# Side-chain swaps in a nanobody designed against endoplasmic reticulum aminopeptidase 1

The target is endoplasmic reticulum aminopeptidase 1.

Target sequence: MYFITIVWGRILKAGLSGSVIQNQELPLVISTVCKSFAGYLYAWNFVKENWEKITQRFPIGSFAIQNIIVSTTSQFSTKLQLQELQNFFSSLKDKGSQMRSVEEAAETIKLNIQWMDKNLDTLRNWL

Starting nanobody, numbered sequentially like the target: EVQLLESGGGEVQPGGSLRLSCAASGFTFSSSNMHWYRQAPGKQREWVSTIYSSGDTYYAESVKGRFTISRDNAKNTLYLQMSSLRAEDTAVYYCARDGSRETYEIVWGQGTLVTVKP

In silico complex, binder last:
Amino acid sequence: MYFITIVWGRILKAGLSGSVIQNQELPLVISTVCKSFAGYLYAWNFVKENWEKITQRFPIGSFAIQNIIVSTTSQFSTKLQLQELQNFFSSLKDKGSQMRSVEEAAETIKLNIQWMDKNLDTLRNWL
Amino acid sequence: EVQLLESGGGEVQPGGSLRLSCAASGFTFSSSNMHWYRQAPGKQREWVSTIYSSGDTYYAESVKGRFTISRDNAKNTLYLQMSSLRAEDTAVYYCARDGSRETYEIVWGQGTLVTVKP
């Protein structure tokens, strides 16, 4: 677990810098980390911590930024995670630029929350 | 070759209006999402407005209610109608074509200068 987060950190930093991986590949690198076990949580924190650098490289409002938002947040499944998404983007100066992406992500998260609410008791009973 | 040519910039008094145009060529304009950005001297480039291929529009809070983005797909032209202009709207305005799944690269126009003087 600890070693794998070091690997993700190096891959994401290399994607952000463009020094080893082509600059255009950052959204793909982030998406790849999101597909690994719990990687989407690490990627989300990376996006928040590096928001200014990411938006300097890819203009806010662009498709690249939309893809990064959706890929890092589409697996969220709790009300706290939904609130964190909405709070982060509502605090941004350019919040309107991402409104469509954030609304889409929020709809997906709400469906995930509903699914977990319906199925959590079933899973507990089987265990 | 993708080209974006902005026009309509100039000097205007506070409270005045300008209409910016962006003539597009070299791509399928009607299926592309389009943006306006601006850059004031000494500042980072700032998002102003987006119009999706669907026609849906979004605006920065600083321009909402004063600026209107629109497109004419028959003329391959993007517009920005600017009204109630303020000194802080002084900037070079850039037309931009959004990227796609094949490449995330945005394509920029050369820009047109808007100056709001007292």

Nothing here is measured: all structures and outcomes are computed predictions.

## Mutant 1

In the presence of the binder swaps Y52->D and R101->K, predicted binding is weaker than for the starting design. Binder Y52, in CDR2, lies against target R100, whereas the shorter aspartate only grazes target R100 and G61. In CDR3, K101 keeps the arginine's contact with target F63. The nanobody shifts, gaining contacts with target P59 and G61, but its framework Y37 loses a hydrogen bond to the target I60 backbone, and its W47 leaves target G96 and S97. A complementary charge may be a poor substitute for the ring, although neither swap is tested alone.

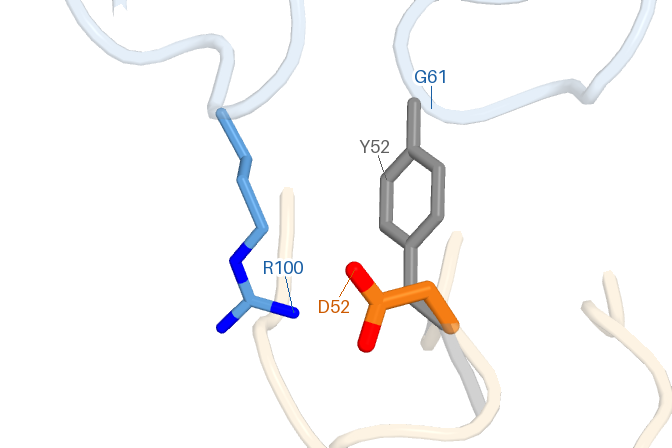
Y52->D near target G61 and R100, with the old binder laid onto the new pose; the old side chain is gray, the new one orange and target residues blue. Dashes in these pictures mark polar contacts in a single prediction; the text counts only contacts that most of the models share.

## Mutant 2

The mutant carrying Y52->E, D56->E, Y104->G and E105->K shows far poorer predicted binding and cannot be placed reliably on the target. In the starting binder, Y52 touches target R100 and D56 forms a salt bridge to it. In CDR3, E105 has no steady partner, while Y104 nestles among target P27, F58, F63, A64 and N67. Glycine removes that ring entirely, a plausible but unisolated cause of the loss.

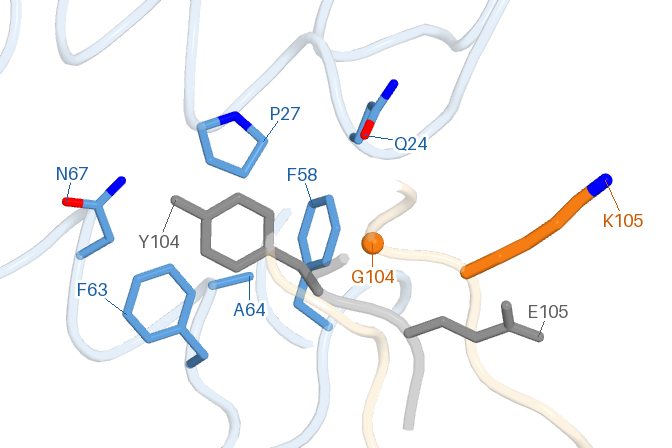
Y104->G and E105->K with target Q24, P27, F58, F63, A64 and N67.

## Mutant 3

Modelled binding with Y52->P and Y104->R worsens sharply, and no dependable complex emerges. Proline removes the ring beside target R100 and may distort CDR2, while arginine brings a charge to the largely nonpolar patch around target P27, F63 and A64. Either could be responsible.

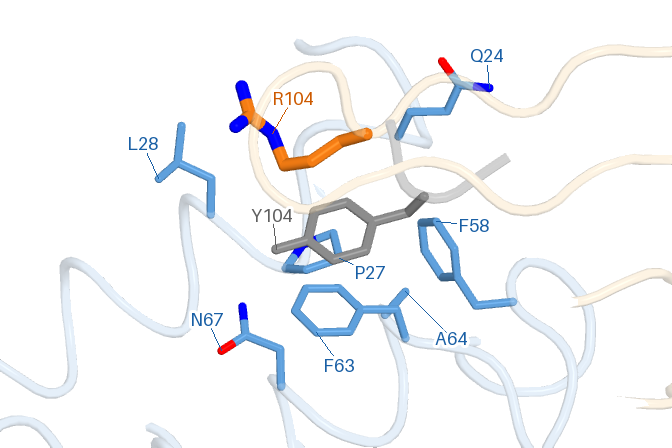
Y104->R with target Q24, P27, L28, F58, F63, A64 and N67.

## Mutant 4

For H35->T and S54->W, the computed consequence is much weaker binding, with the nanobody's position left uncertain. Binder H35, in CDR1, only brushes target G61 and S62, as S54 in CDR2 does target R100. Such light contacts do not explain the loss, though tryptophan might crowd the interface or histidine might support the binder's loops. The starting design remains the best so far.

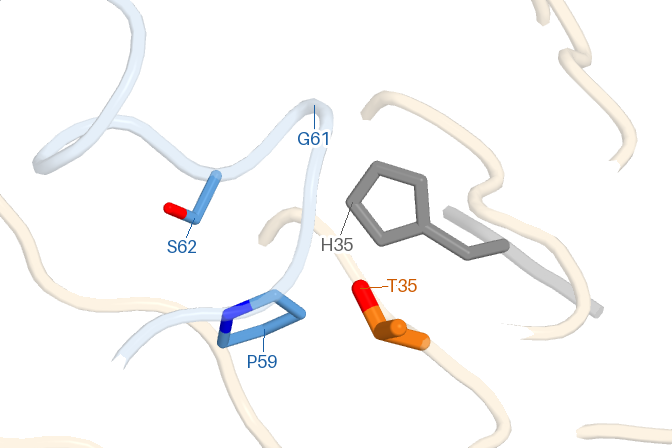
H35->T beside target P59, G61 and S62.

## Mutant 5

Judged against the best design so far, the mutant with S54->D, T103->N, Y104->F and E105->F has a firmer predicted hold. Binder D54 turns a glancing contact with target R100 into a salt bridge, joining binder D56 at that arginine. Binder F104 keeps target P27, F63, A64 and N67, gives up F58 and gains Q24 and L28. Binder F105 rests against target Q24, where glutamate had no steady partner, and N103 skims Q24 as threonine did.

The gain plausibly reflects better charge pairing in CDR2 and more nonpolar surface buried by CDR3, in unknown proportions. All four swaps are carried forward.

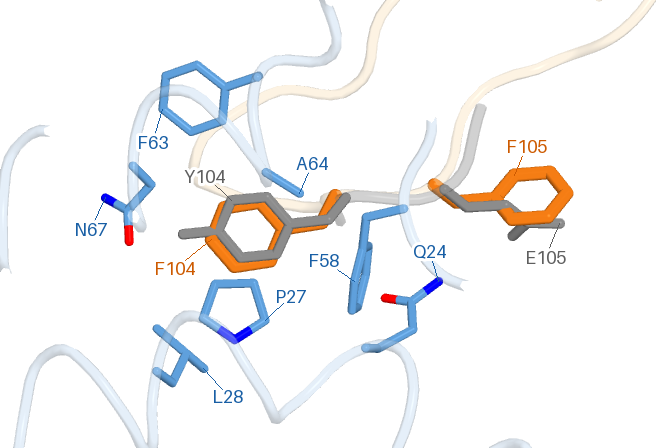
Y104->F and E105->F with target Q24, P27, L28, F58, F63, A64 and N67.

## Mutant 6

The predicted effect of S100->M with F104->E is strongly unfavorable. In the binder's CDR3, M100 loses the serine's faint contact with target F63, and E104 keeps none of the phenylalanine's contacts. Binder R101 and I106 also part from target F63 and S62, respectively. A carboxylate is costly to bury, so the result fits a preference for an aromatic ring at position 104, though methionine may contribute.

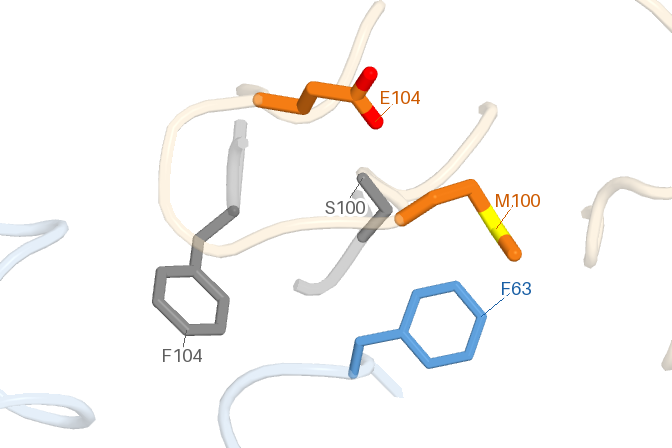
F104->E and S100->M near target F63, with the old binder laid onto the new pose.

## Mutant 7

With Y52->R, G99->S, N103->P and F104->Y present, modelled binding is greatly diminished. Binder R52 leaves target R100, perhaps repelled by its charge, and hydrogen-bonds to target Q66 and the G61 backbone. Binder Y104 lacks the phenylalanine's contacts with target Q24 and L28, while S99 and P103 stay marginal, near target F63 and Q24.

The nanobody shifts: its N33 and H35 gain contacts, but Y37 loses its hydrogen bond, Y58 leaves target R100 and R101 leaves target F63. New hydrogen bonds need not compensate for a disturbed interface.

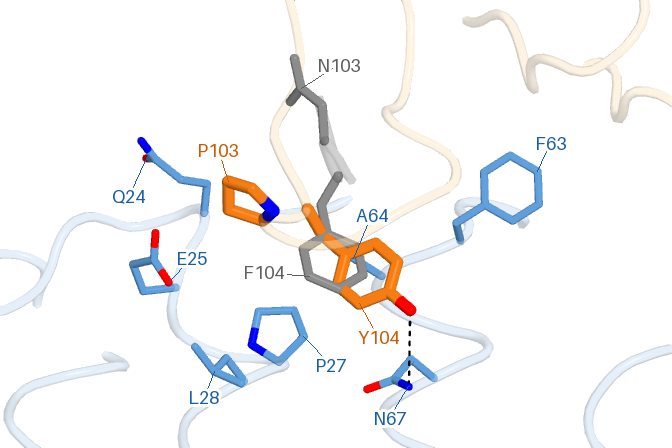
F104->Y and N103->P with target Q24, E25, P27, L28, F63, A64 and N67.

## Mutant 8

The Y59->I and I106->Y mutant shows poorer predicted binding. In CDR2, isoleucine loses the slight contact that binder Y59 makes with target Q98. In CDR3, Y106 lies against target P59 and S62 just as isoleucine does, so the added bulk finds no new partner. These small differences leave the decline unexplained.

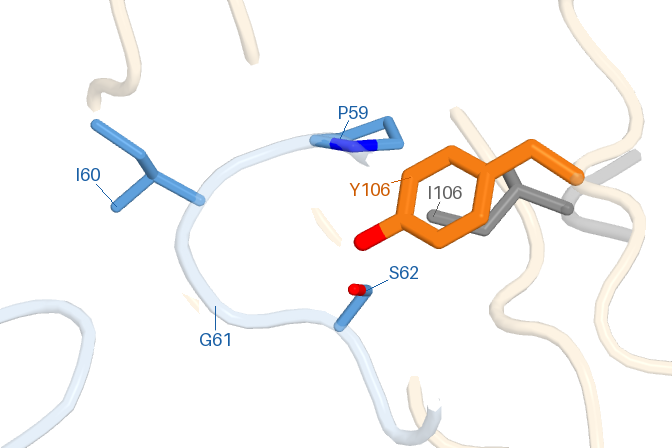
I106->Y beside target P59, I60, G61 and S62.

## Mutant 9

Computed binding with Y52->W, D98->Y, S100->M and R101->F worsens greatly, leaving no trustworthy arrangement of the chains. In the best design so far, binder D98 in CDR3 sits against target S62 and F63 and hydrogen-bonds to the F63 backbone, with binder S100 and R101 also near F63. Tyrosine probably cannot reproduce that compact polar fit, but the other swaps, including a larger ring beside target R100, may share the cost.

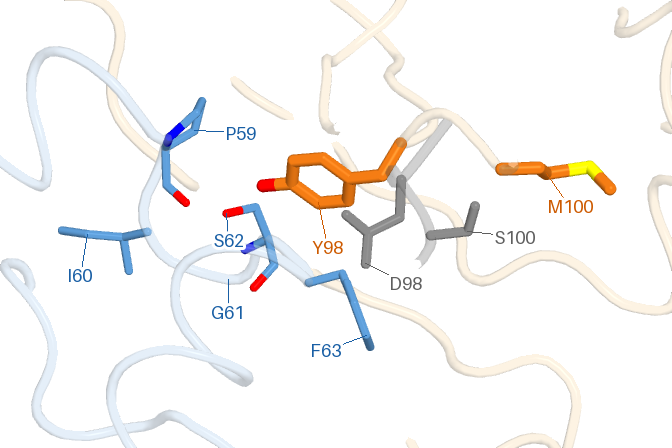
D98->Y and S100->M with target P59 to F63, the mutant laid onto the earlier design's pose.

## Mutant 10

For Y52->E, R101->S, N103->T and I106->T, the predicted consequence is far weaker binding, without a settled orientation. The swaps shrink the side chains that meet target R100 (binder 52), F63 (binder 101), and P59 and S62 (binder 106), while position 103 is peripheral. Losing packing surface in several places at once is a reasonable explanation.

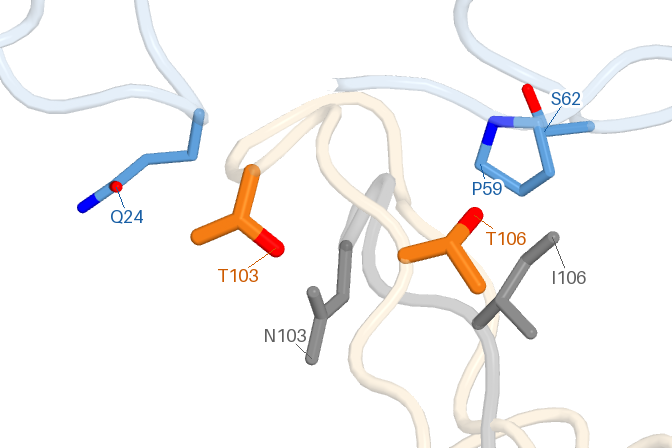
I106->T and N103->T with target Q24, P59 and S62.

## Mutant 11

Compared with the best design so far, still mutant 5, the mutant with Y59->W and R101->E is predicted to hold the target more firmly. Binder W59 grazes target G96 where tyrosine grazed target Q98, and binder E101 lies against target F63 as arginine did. The contacts do not account for the gain, and neither swap can be credited alone. Both are carried forward.

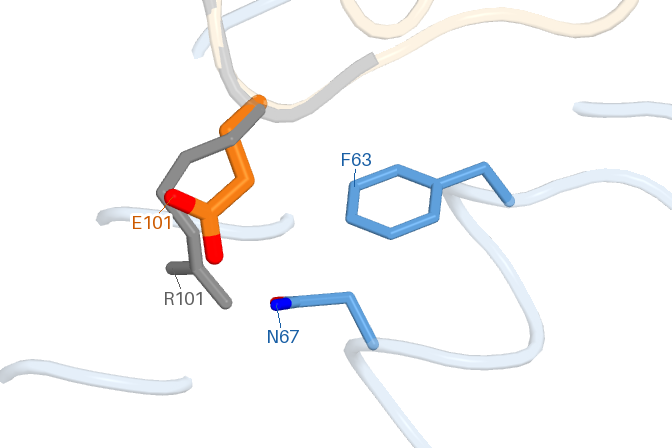
R101->E beside target F63 and N67.

## Mutant 12

The modelled effect of D98->S with G99->S is strongly unfavorable, and the binding geometry becomes uncertain. Serine at binder position 98 may be too short to reach the target F63 backbone as aspartate does. Binder G99 hardly meets target F63, but glycine can permit loop conformations that serine disfavors, so either swap could unsettle CDR3.

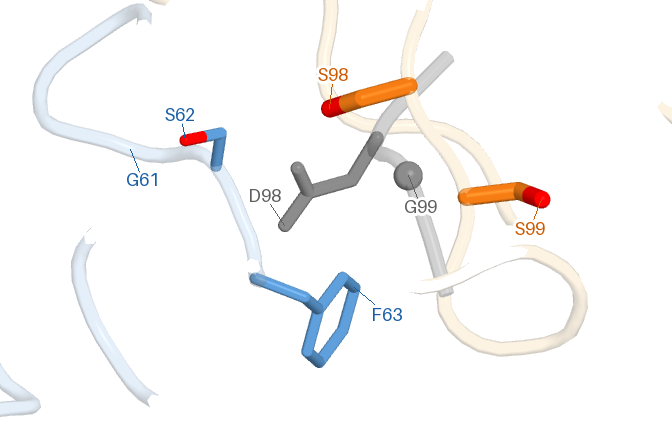
D98->S and G99->S beside target G61, S62 and F63.

## Mutant 13

In the presence of D54->Q and F105->L, predicted binding is diminished. The neutral binder Q54 loses the salt bridge and merely brushes target R100. Binder F105 by now reaches target N23, Q24 and F58, of which leucine keeps only Q24, and framework W47 also loses target I60. This supports a role for the acid, the ring or both in the gain of mutant 5, without separating them.

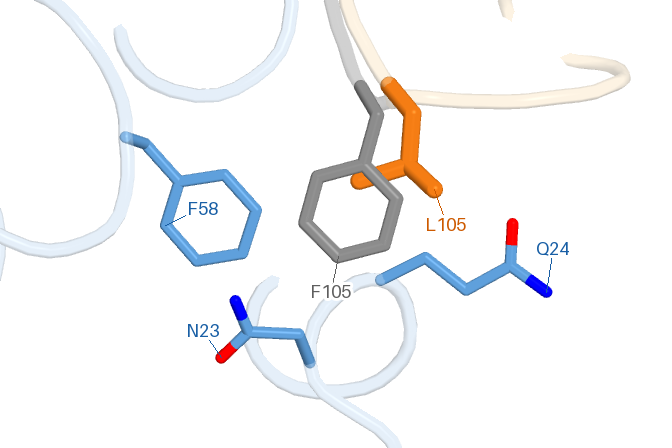
F105->L with target N23, Q24 and F58.

## Mutant 14

The mutant combining N103->Y, F104->Y, F105->H and I106->R shows much poorer computed binding, with no credible placement. Binder F104, F105 and I106 form a hydrophobic run covering target residues that include P27, L28, F58, P59 and F63. Each becomes more polar, while position 103 gains bulk near target Q24. The cost of stripping water from these groups probably contributes.

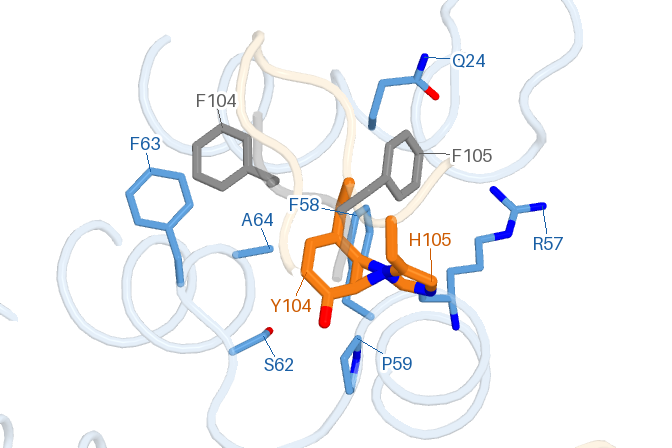
F104->Y and F105->H with target Q24, R57, F58, P59, S62, F63 and A64.

## Mutant 15

Predicted binding with D98->Q and E101->L worsens steeply, and the complex is poorly defined. Both original binder residues touch target F63, and both swaps remove a negative charge. Glutamine can form hydrogen bonds, but its extra length may spoil the aspartate's fit to the target backbone. The leucine's share is unknown.

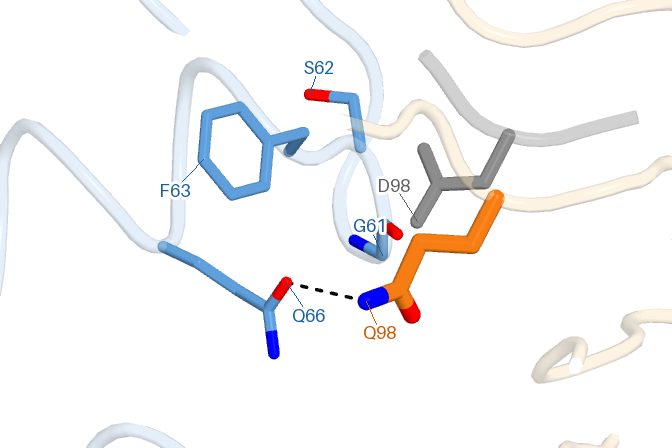
D98->Q with target G61, S62, F63 and Q66.

## Mutant 16

For H35->N, Y58->E, S100->I and E101->F, the expected consequence is a large loss of binding, with no reliable docking. Binder Y58, in CDR2, lies against target M99 and R100, and glutamate gives up that broad surface even though its charge suits the arginine. The remaining swaps alter residues facing target G61 to F63, so the cause cannot be localized.

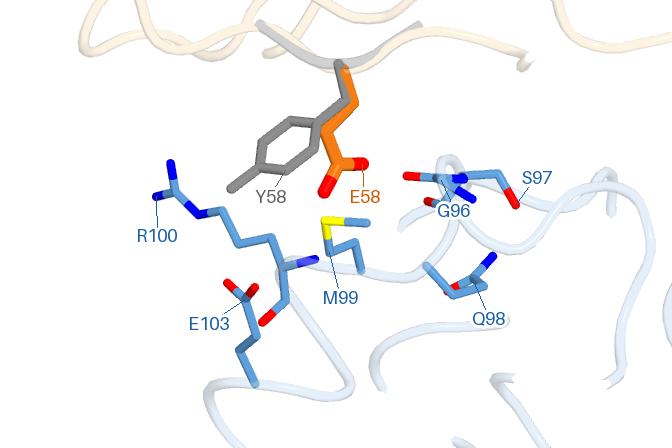
Y58->E with target G96 to R100 and E103, the mutant laid onto the earlier design's pose.

## Mutant 17

Against the best design so far, the mutant with D98->N, G99->V, S100->V and I106->N has a far looser predicted hold, and its position is unresolved. Binder N98 keeps the aspartate's shape without its charge, the branched valines may constrain CDR3 near target F63, and N106 replaces a hydrophobic partner of target P59 and S62. Any of these could matter, and none is kept.

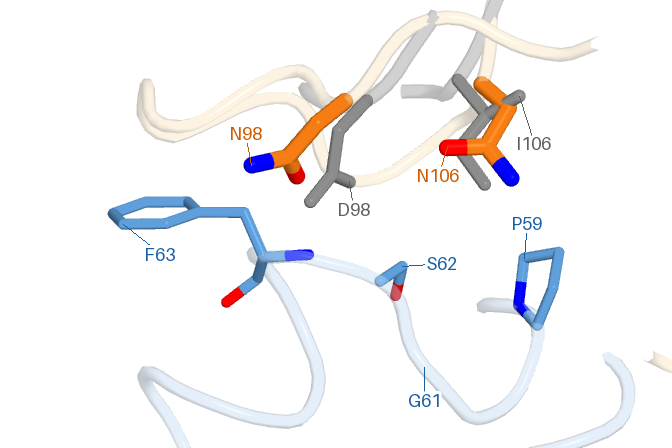
D98->N and I106->N with target P59, G61, S62 and F63, the mutant laid onto the earlier design's pose.

## The resulting design and the target's preferences

The best design overall is mutant 11, which carries S54->D, Y59->W, R101->E, T103->N, Y104->F and E105->F. It is predicted to bind better than the start, with moderate confidence in the modelled interface.

Final sequence: EVQLLESGGGEVQPGGSLRLSCAASGFTFSSSNMHWYRQAPGKQREWVSTIYSDGDTYWAESVKGRFTISRDNAKNTLYLQMSSLRAEDTAVYYCARDGSEENFFIVWGQGTLVTVKP

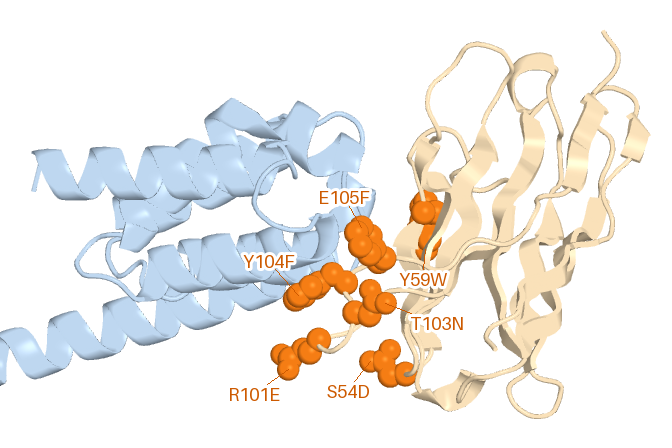
The whole final complex, with the target pale blue, the binder pale orange and side chains that differ from the start as orange spheres.

Around target R100, the predictions favor rings and acids together: tyrosines at binder positions 52 and 58 for packing, and aspartates at 54 and 56 for salt bridges. Along the target loop from P59 to F63, they favor keeping binder D98 and Y37 as hydrogen-bond partners for the backbone, with the hydrophobic I106 and W108 against target P59. Framework W47 spans target I60, G96 and S97.

They also favor phenylalanines in CDR3, with binder F104 filling the patch around target P27, L28, F63 and A64, and binder F105 covering target N23, Q24 and F58. Binder W59 and E101 are favored as a pair, for reasons the contacts do not reveal.

The predictions argue against charge or glycine at binder position 104, polar replacements for I106, and trading the rings beside target R100 for acids. Every mutant that replaces binder H35, Y52, D98, G99 or S100 also fares worse. Because the swaps always come in combination, these preferences are inferences from recurring patterns.